# Design review: a minibinder for a Hyphomicrobiales lytic transglycosylase

The target is a lytic transglycosylase from Hyphomicrobiales, possibly just its catalytic domain: MFFKPGLFGVAFAVLSASITHADPLMSEGQKVLACIEASAEIHHLPSGLLLTLLRVEAGELGKVSQNKNRTVDIGPMQINDSWVHKIARHWGASDAETYRALRDNFCANVAGGGWILRQTLDEAKGDIWEGVALYHSHTPVHKVRYLHQVLHHLHALQKEAQVSSRNSGS

The starting binder has 64 residues: MNWKKAFSAVAKPFLISIGFTEDLAEAFIEYLLDDDDDDDDDDMTPEEILAATYLLYRMYEEYR

Backbone model:
């Protein structure tokens, strides 16, 4: 049922660190896209969905946000610390190493976020709406608000990609 | 308001057809039609939100 994440866990830790194959002169935007595309590929997700969640969460490297329930959200994808142990087991790393990687390493954070989304989508048995909402919260009252935020930012990304789509969407 | 009822009558079957449960569809539509002014000034119409909903559904269906 569960793989020990030996080879895969080490591979994720190495892949997260090995985004350095990207040229040191690579712009921050190019690095962001490369990590998003890699996580999407590894976890069989639409890269546009990961980009959308990154926008919704509005995080950044080093950011740790306190929640009302005393948990924290970590880094660019604002990964809740309740996931740290599960990610650590998947990666074959300690909780402390995993926490620091999620906080300080962009590609590790997006790899962790993509893995979480794959888990919640699988938990929801392909129900995209439940799976996406579960990324944010298992609390029902928060699911609808989160889905609205996701759709809002997907819409914004679509308009940015088309530039002129605002003229026809009124 | 009659336009809200008309919108809900069309939107709910649509949302269910793309995978919403009935309860989630009702809650989502109620959220979208809330006229509370403390929302953002984003100005997305409910129709634009439904279009984005369909887009997300299509993106995911291509990866199933």
């Amino acid at each position: 049922m569960f793989f020990k994440p030996g080879l895969f866990g080490v591979a994720f830790a190495v892949l997260s660190a090995s985004i350095t194959h990207a040229d040191p002169l690579m712009s921050e935007g190019q690095k962001v896209l490369a990590c998003i595309e890699a996580s999407a590929e590894i976890h069989h997700l639409p890269s546009g969905l990961l980009l959308t969640l990154l926008r919704v969460e509005a995080g950044e490297l080093g950011k740790v946000s306190q929640n009302k329930n005393r948990t924290v959200d970590i880094g660019p994808m604002q990964i809740n610390d309740s996931w740290v142990h599960k990610i650590a087991r998947h990666w074959g790393a300690s909780d402390a190493e995993t926490y620091r990687a999620l906080r300080d390493n962009f590609c590790a954070n997006v790899a962790g976020g993509g893995w979480i989304l794959r888990q919640t989508l699988d938990e929801a048995k392909g129900d995209i709406w439940e799976g996406v909402a579960l990324y944010h919260s298992h609390t029902p009252v928060h699911k609808v608000r989160y889905l609205h935020q996701v759709l809002h930012h997907l819409h914004a990304l679509q308009k940015e990609a088309q530039v002129s789509s605002r003229n026809s969407g009124s | 308001m009659n336009w809200k009822k008309a919108f809900s009558a069309v939107a709910k079957p649509f949302l269910i057809s793309i995978g919403f449960t009935e309860d989630l569809a009702e809650a989502f539509i109620e959220y979208l039609l809330d006229d509370d002014d403390d929302d953002d000034d984003d100005d997305m119409t409910p129709e634009e939100i439904l279009a984005a909903t369909y887009l997300l559904y299509r993106m995911y269906e291509e990866y199933r």

The site spans the target's helix from Val144 to Gln158, a patch around Ile128 and Trp129, and the stretch from His44 to Leu49. Binder helix 4 reaches across all of these, helix 2 lies against the target helix, and the end of helix 1 and the following loop meet the target's Trp129.

Every structure, gain, loss and neutral result here is computed, not measured. Mutations are always in the binder, and each trial modifies and is compared with the reference, the best design so far.

## 1. A52F

Ala52, in binder helix 4, rests against the target's Leu151. With phenylalanine here, predicted binding is much weaker. The ring reaches the target's Leu154 and His155 as well, but the binder shifts. Its Gly19 gains backbone hydrogen bonds to the target's Ile128 and Trp129, while its Ile18, Phe28 and Tyr31 lose contacts. The larger side chain probably fits only by displacing the rest of the interface.

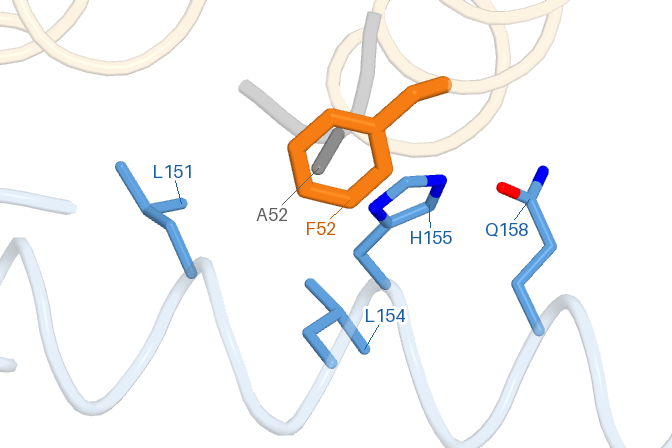
A52F beside the target's Leu151, Leu154 and His155, with the old side chain gray, the new one orange and target residues blue. These views use one predicted model apiece and draw its polar contacts as dashes; the text follows the consensus of the predictions, so the two can differ.

## 2. L32Q+I49L+T53D+Y63V

Binder Leu32 and Ile49 touch the target's His148, Thr53 meets its Trp129 and Leu151, and Tyr63 lies along its His44–Pro46 loop. The variant ranks far worse and cannot be placed reliably on the target. A charged aspartate between nonpolar side chains is a plausible cause, though no mutation is tested separately.

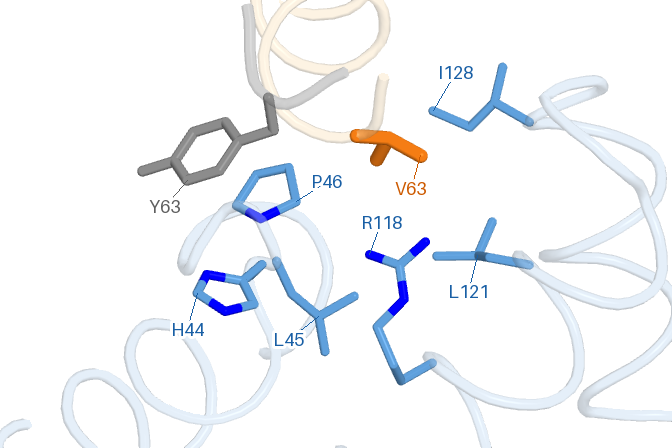
Y63V with the target's His44, Leu45 and Pro46.

## 3. F28L

From helix 2, Phe28 contacts the target's Leu147, His148 and Leu151. The mutation is predicted to be neutral and is not kept. Leucine only grazes the target's Val144 and Leu151, and binder Leu56 loses its contact with Leu151. The ring's broader coverage seems dispensable when leucine takes its place.

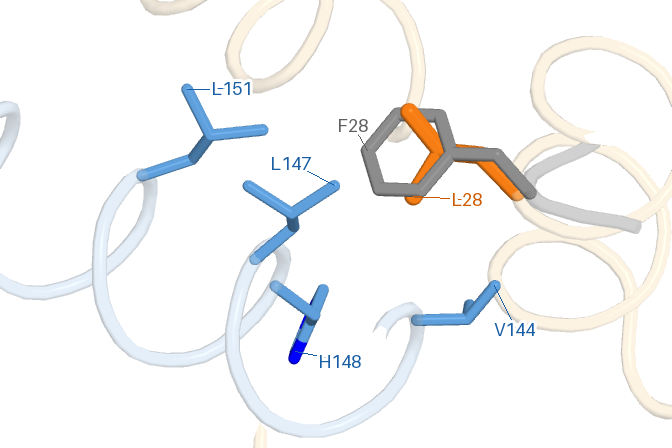
F28L facing the target's Val144, Leu147, His148 and Leu151.

## 4. F28E+I49R+L56F+Y63V

Binder Phe28 and Ile49 flank the target's His148, Leu56 sits against its Ile128, Trp129 and Leu151, and Tyr63 covers its His44–Pro46 loop. Together the mutations are expected to reduce affinity sharply, and no dependable complex emerges. New charges at nonpolar positions or crowding at position 56 could be responsible.

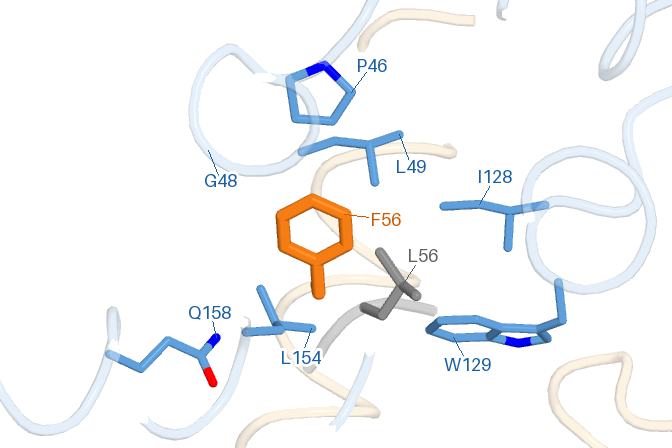
L56F among the target's Leu49, Ile128, Trp129 and Leu154.

## 5. N2D+T21S+D37G+T53P

Of these binder residues, only Thr53 has steady contacts, with the target's Trp129 and Leu151. The design ranks far worse, and its binding mode is unresolved. Proline lacks the backbone NH needed for helical hydrogen bonding and may distort helix 4, although the accompanying mutations could also affect the fold.

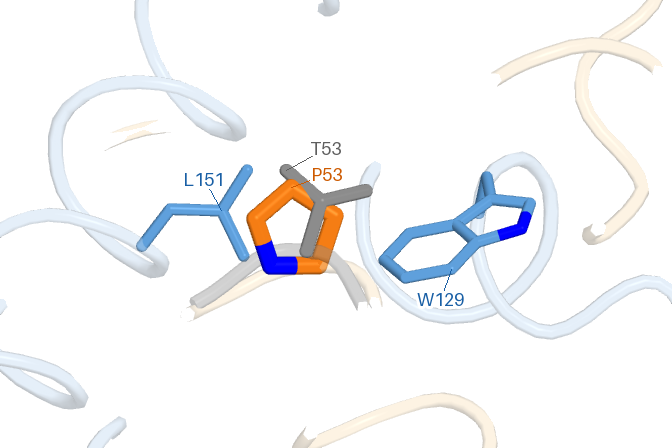
T53P next to the target's Trp129 and Leu151.

## 6. D37N

Asp37, in binder helix 3, makes no lasting contact with the target. Predicted binding is essentially unchanged, so the starting design remains the reference. Asparagine also stays off the interface, which probably explains why removing the charge matters little.

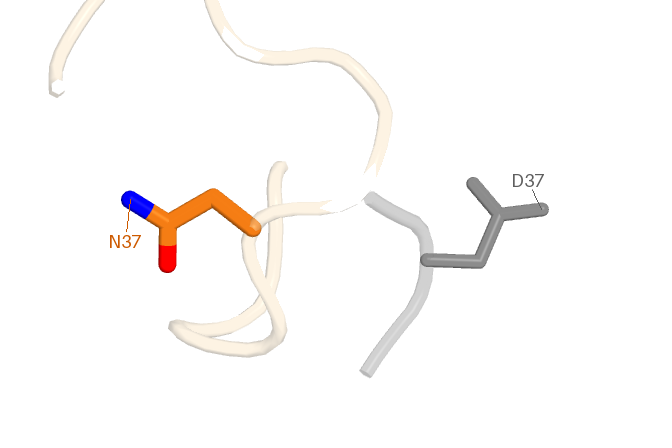
D37N, with the old binder laid onto the new pose and no target residue near enough to draw.

## 7. F28V+Y31I+L55F+Y63F

Binder Phe28 and Tyr31 cover the target helix between Val144 and Leu151, Leu55 meets its Leu154 and Gln158, and Tyr63 lines the target's His44–Pro46 loop. This variant is predicted to bind far more weakly, with no trustworthy placement. All the replacements are hydrophobic, so shape may be at fault, or the lower helix propensity of valine and isoleucine.

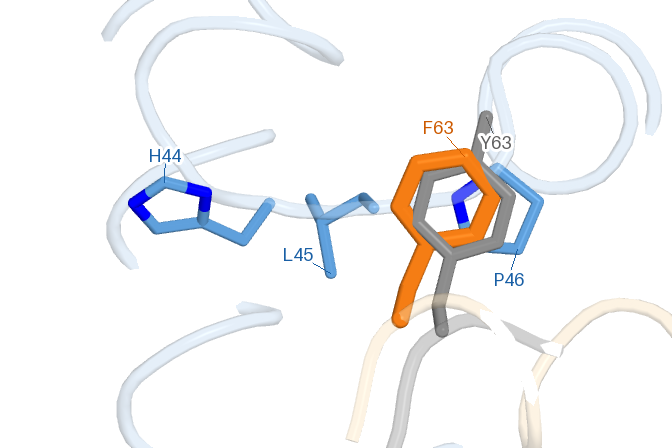
Y63F alongside the target's His44, Leu45 and Pro46.

## 8. F20D

Phe20, in the loop after binder helix 1, leans on the target's Trp129. Aspartate is predicted to be strongly deleterious, and this mutation alone leaves the complex ill-defined. A small, charged carboxylate is likely a poor substitute for a ring against the tryptophan.

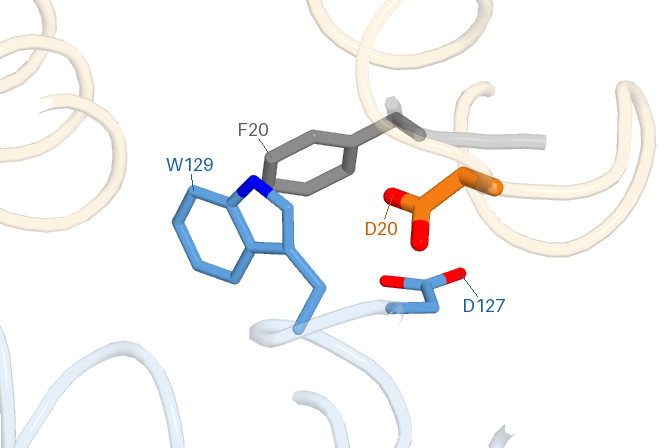
F20D near the target's Asp127 and Trp129.

## 9. I18M+F28V+D42F+A52S

Binder Ile18 touches the target's Trp129 and hydrogen-bonds to it through the backbone. Phe28 and Ala52 share the target's Leu151, and Asp42 meets its His152. The combination ranks far worse. Without a credible model of the complex, contacts cannot explain the loss.

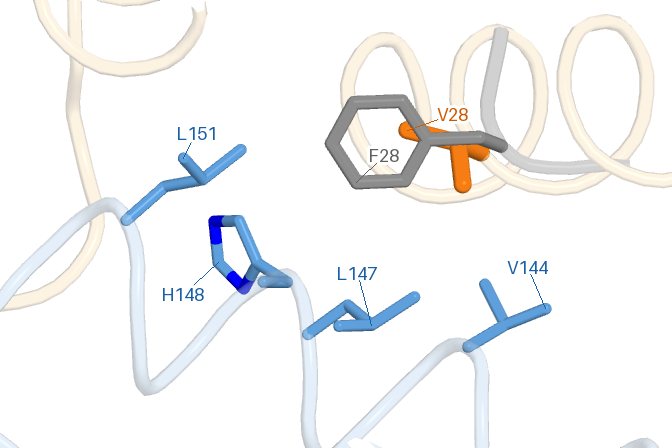
F28V opposite the target's Val144, Leu147, His148 and Leu151.

## 10. I18A+F20I+I49M+Y63I

Binder Ile18 and Phe20 adjoin the target's Trp129, Ile49 its His148, and Tyr63 its His44–Pro46 loop. Predicted binding is far weaker, and the binder's position becomes uncertain. Thinner coverage of Trp129 would be consistent with trial 8, but the other mutations may contribute.

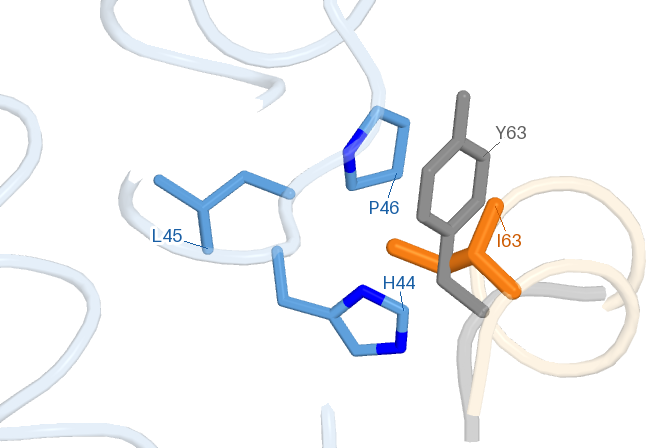
Y63I by the target's His44, Leu45 and Pro46.

## 11. F20M+M44Q+L56Q+Y63W

Binder Phe20 contacts the target's Trp129, and Met44 its His152 and His155. Leu56 spans the target's Ile128, Trp129 and Leu151, while Tyr63 meets its His44–Pro46 loop. The set is expected to reduce affinity greatly.

Met20, Gln44 and Trp63 retain their partners, and Gln44 adds hydrogen bonds to the target's His152. Gln56, however, keeps only Trp129, and binder Tyr60 loses the target's Leu121. The new hydrogen bonds may fail to offset a polar amide in the hydrophobic center, though its effect is not isolated.

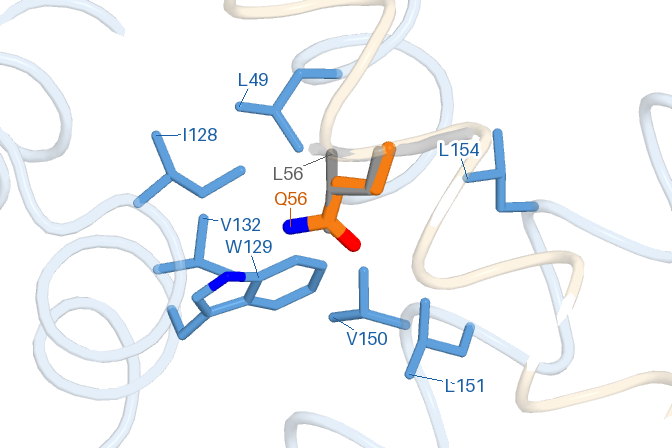
L56Q amid the target's Ile128, Trp129, Leu151 and Leu154.

## 12. M59G

Met59, in helix 4, reaches the target's Pro46, Gly48, Leu49 and Leu154. The glycine variant ranks far worse. Gly59 merely brushes the target's Phe2 and Pro46. Binder Leu56 picks up the target's Leu154, but Leu55 loses it, and Glu48 parts from the target's His155. Removing the side chain probably leaves a hollow, and glycine may also loosen the helix.

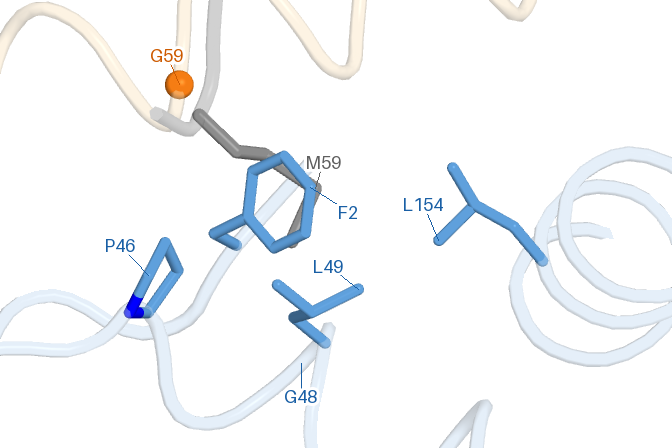
M59G with the target's Phe2, Pro46, Gly48, Leu49 and Leu154.

## 13. F20Q+F28D+L55I+Y63R

Binder Phe20 sits on the target's Trp129, Phe28 and Leu55 on its Val144–Gln158 helix, and Tyr63 on its His44–Pro46 loop. These mutations are predicted to be highly deleterious, and no convincing bound arrangement is found. Trading aromatic rings for polar or charged groups likely strips away too much nonpolar surface.

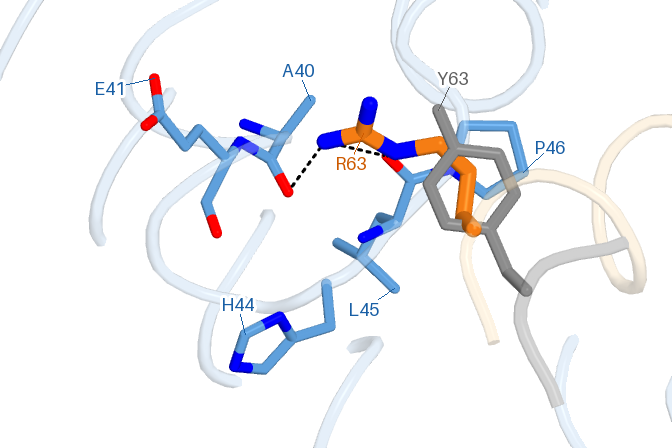
Y63R near the target's Glu41, His44, Leu45 and Pro46.

## 14. I18W+G19M+A52W+Y63F

Binder Ile18 engages the target's Trp129, and Gly19 skims that residue and Asp127. Ala52 faces the target's Leu151, and Tyr63 its His44–Pro46 loop. The design is predicted to bind much more weakly, and its docking is unreliable. Excess bulk at position 52 would echo trial 1, but positions 18 and 19 grow too.

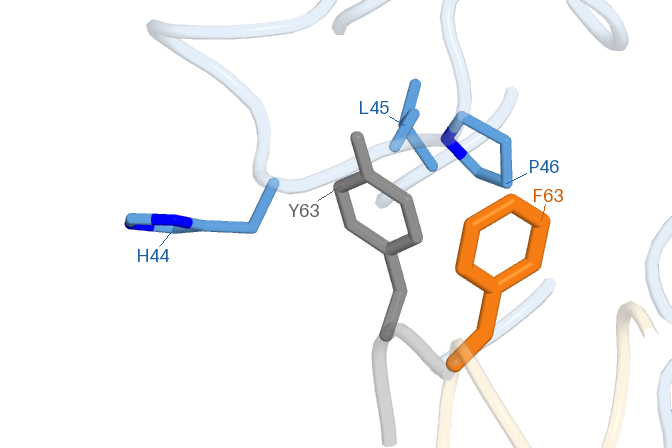
Y63F by the target's His44, Leu45 and Pro46, with the variant laid onto the earlier design's pose.

## 15. T53A

Thr53, in helix 4, lies against the target's Trp129 and Leu151. Alanine is expected to enhance affinity, and this design becomes the reference. Ala53 keeps the same partners, binder Leu56 gains the target's Leu154, and binder Tyr57 largely withdraws from Trp129. A small, helix-favoring residue with no hydroxyl to bury may let the helix settle better. That reading also fits the poor ranking of the variants carrying aspartate or proline here.

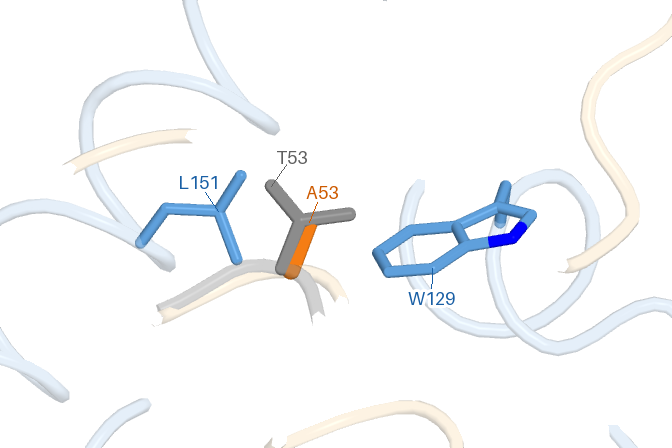
T53A beside the target's Trp129 and Leu151.

## 16. D42S+I49T+Y60W+Y63H

In the new reference, binder Asp42 has no persistent contact, and Ile49 touches the target's His148 and Leu151. Tyr60 meets the target's Leu121, Gly126 and Ile128, and Tyr63 its His44–Pro46 loop. Predicted binding is stronger, so these mutations join T53A in the reference.

Trp60 nestles against the target's Pro46, Leu121 and Ile128 and hydrogen-bonds to the backbone of its Gly126. His63 preserves the loop contacts and adds a hydrogen bond to the target's Leu45 backbone. Thr49 retains only Leu151, and Ser42 lightly touches the target's His152. Elsewhere, binder Met44 gains the target's His148 and Leu151, while Met59 exchanges the target's Leu154 for Leu49. Rings that combine packing with hydrogen bonding plausibly account for the gain, but no single mutation can be credited.

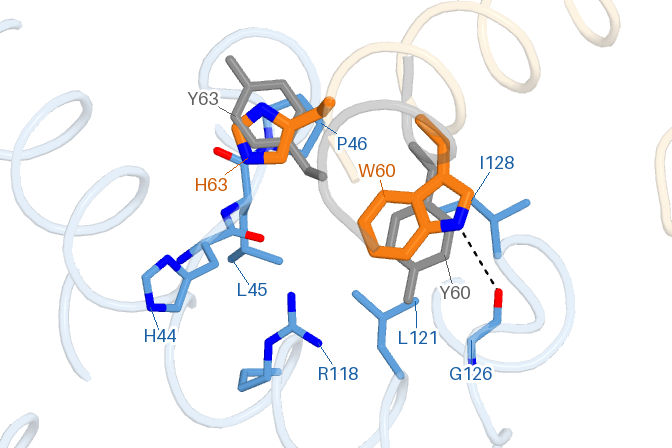
Y60W and Y63H with the target's His44, Leu45, Pro46, Leu121, Gly126 and Ile128.

## 17. G19S+L24P+E48K+L55R

Binder Gly19 lies near the target's Asp127 and Trp129, Leu24 contacts its Leu147, Glu48 its His155, and Leu55 its Leu154 and Gln158. The variant ranks far worse than the reference and has no well-defined position on the target. Proline may disturb helix 2, and the new positive charges may suit the target helix poorly.

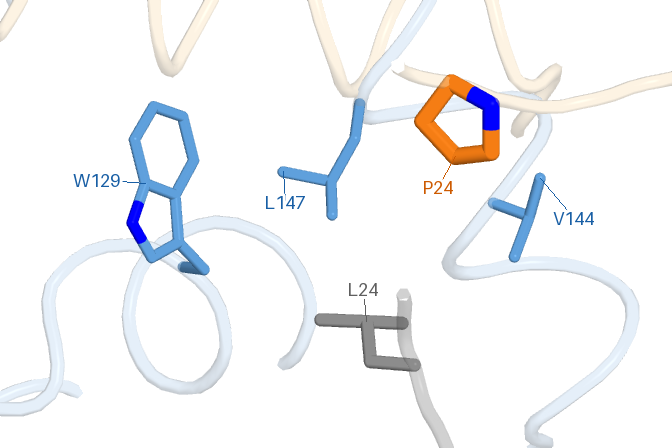
L24P near the target's Trp129, Val144 and Leu147, with the variant laid onto the earlier design's pose.

## 18. G19R+A27Y+L56V+Y57W

Binder Gly19 and Tyr57 sit at the edge of the target's Trp129, and Ala27 just reaches its Val144. Leu56 contacts the target's Ile128, Trp129, Leu151 and Leu154. Predicted binding is much weaker, and the mutations are discarded. The complex is too uncertain to interpret, but valine may be too short at position 56, and the enlarged residues may crowd the rim.

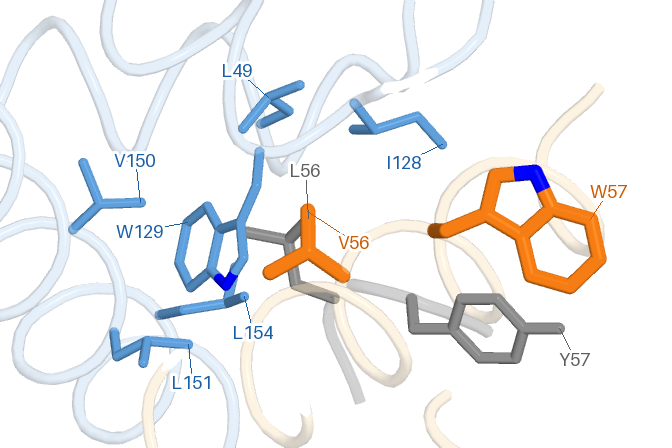
L56V and Y57W with the target's Ile128, Trp129, Leu151 and Leu154.

## The resulting design

The best design comes from trial 16 and carries D42S+I49T+T53A+Y60W+Y63H. It ranks far better than the start, and its interface is predicted with confidence.

Its sequence is: MNWKKAFSAVAKPFLISIGFTEDLAEAFIEYLLDDDDDDDDSDMTPEETLAAAYLLYRMWEEHR

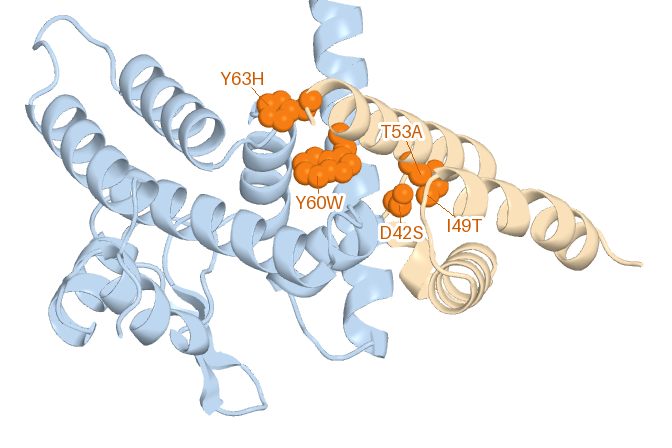
The final complex, with the target pale blue, the binder pale orange and side chains that differ from the start as orange spheres.

## What this target wants

The predictions favor a closely fitted nonpolar surface over the target's Ile128, Trp129 and Leu151, extending to its Pro46 and Leu49. Single mutations give the clearest support to binder Phe20 against Trp129, a long hydrophobic side chain such as Met59, and small residues at positions 52 and 53 facing Leu151. Binder Leu56 also looks central, though it changes only in combinations. Position 28 accepts phenylalanine or leucine.

Near the end of helix 4, the favored design has Trp60 and His63, rings that both cover the target and hydrogen-bond to its backbone. Their support comes jointly with Ser42 and Thr49.

The predictions argue against charge at binder position 20, bulk at 52 and glycine at 59. More tentatively, they disfavor proline in the contacting helices and charged or amide side chains in the hydrophobic center.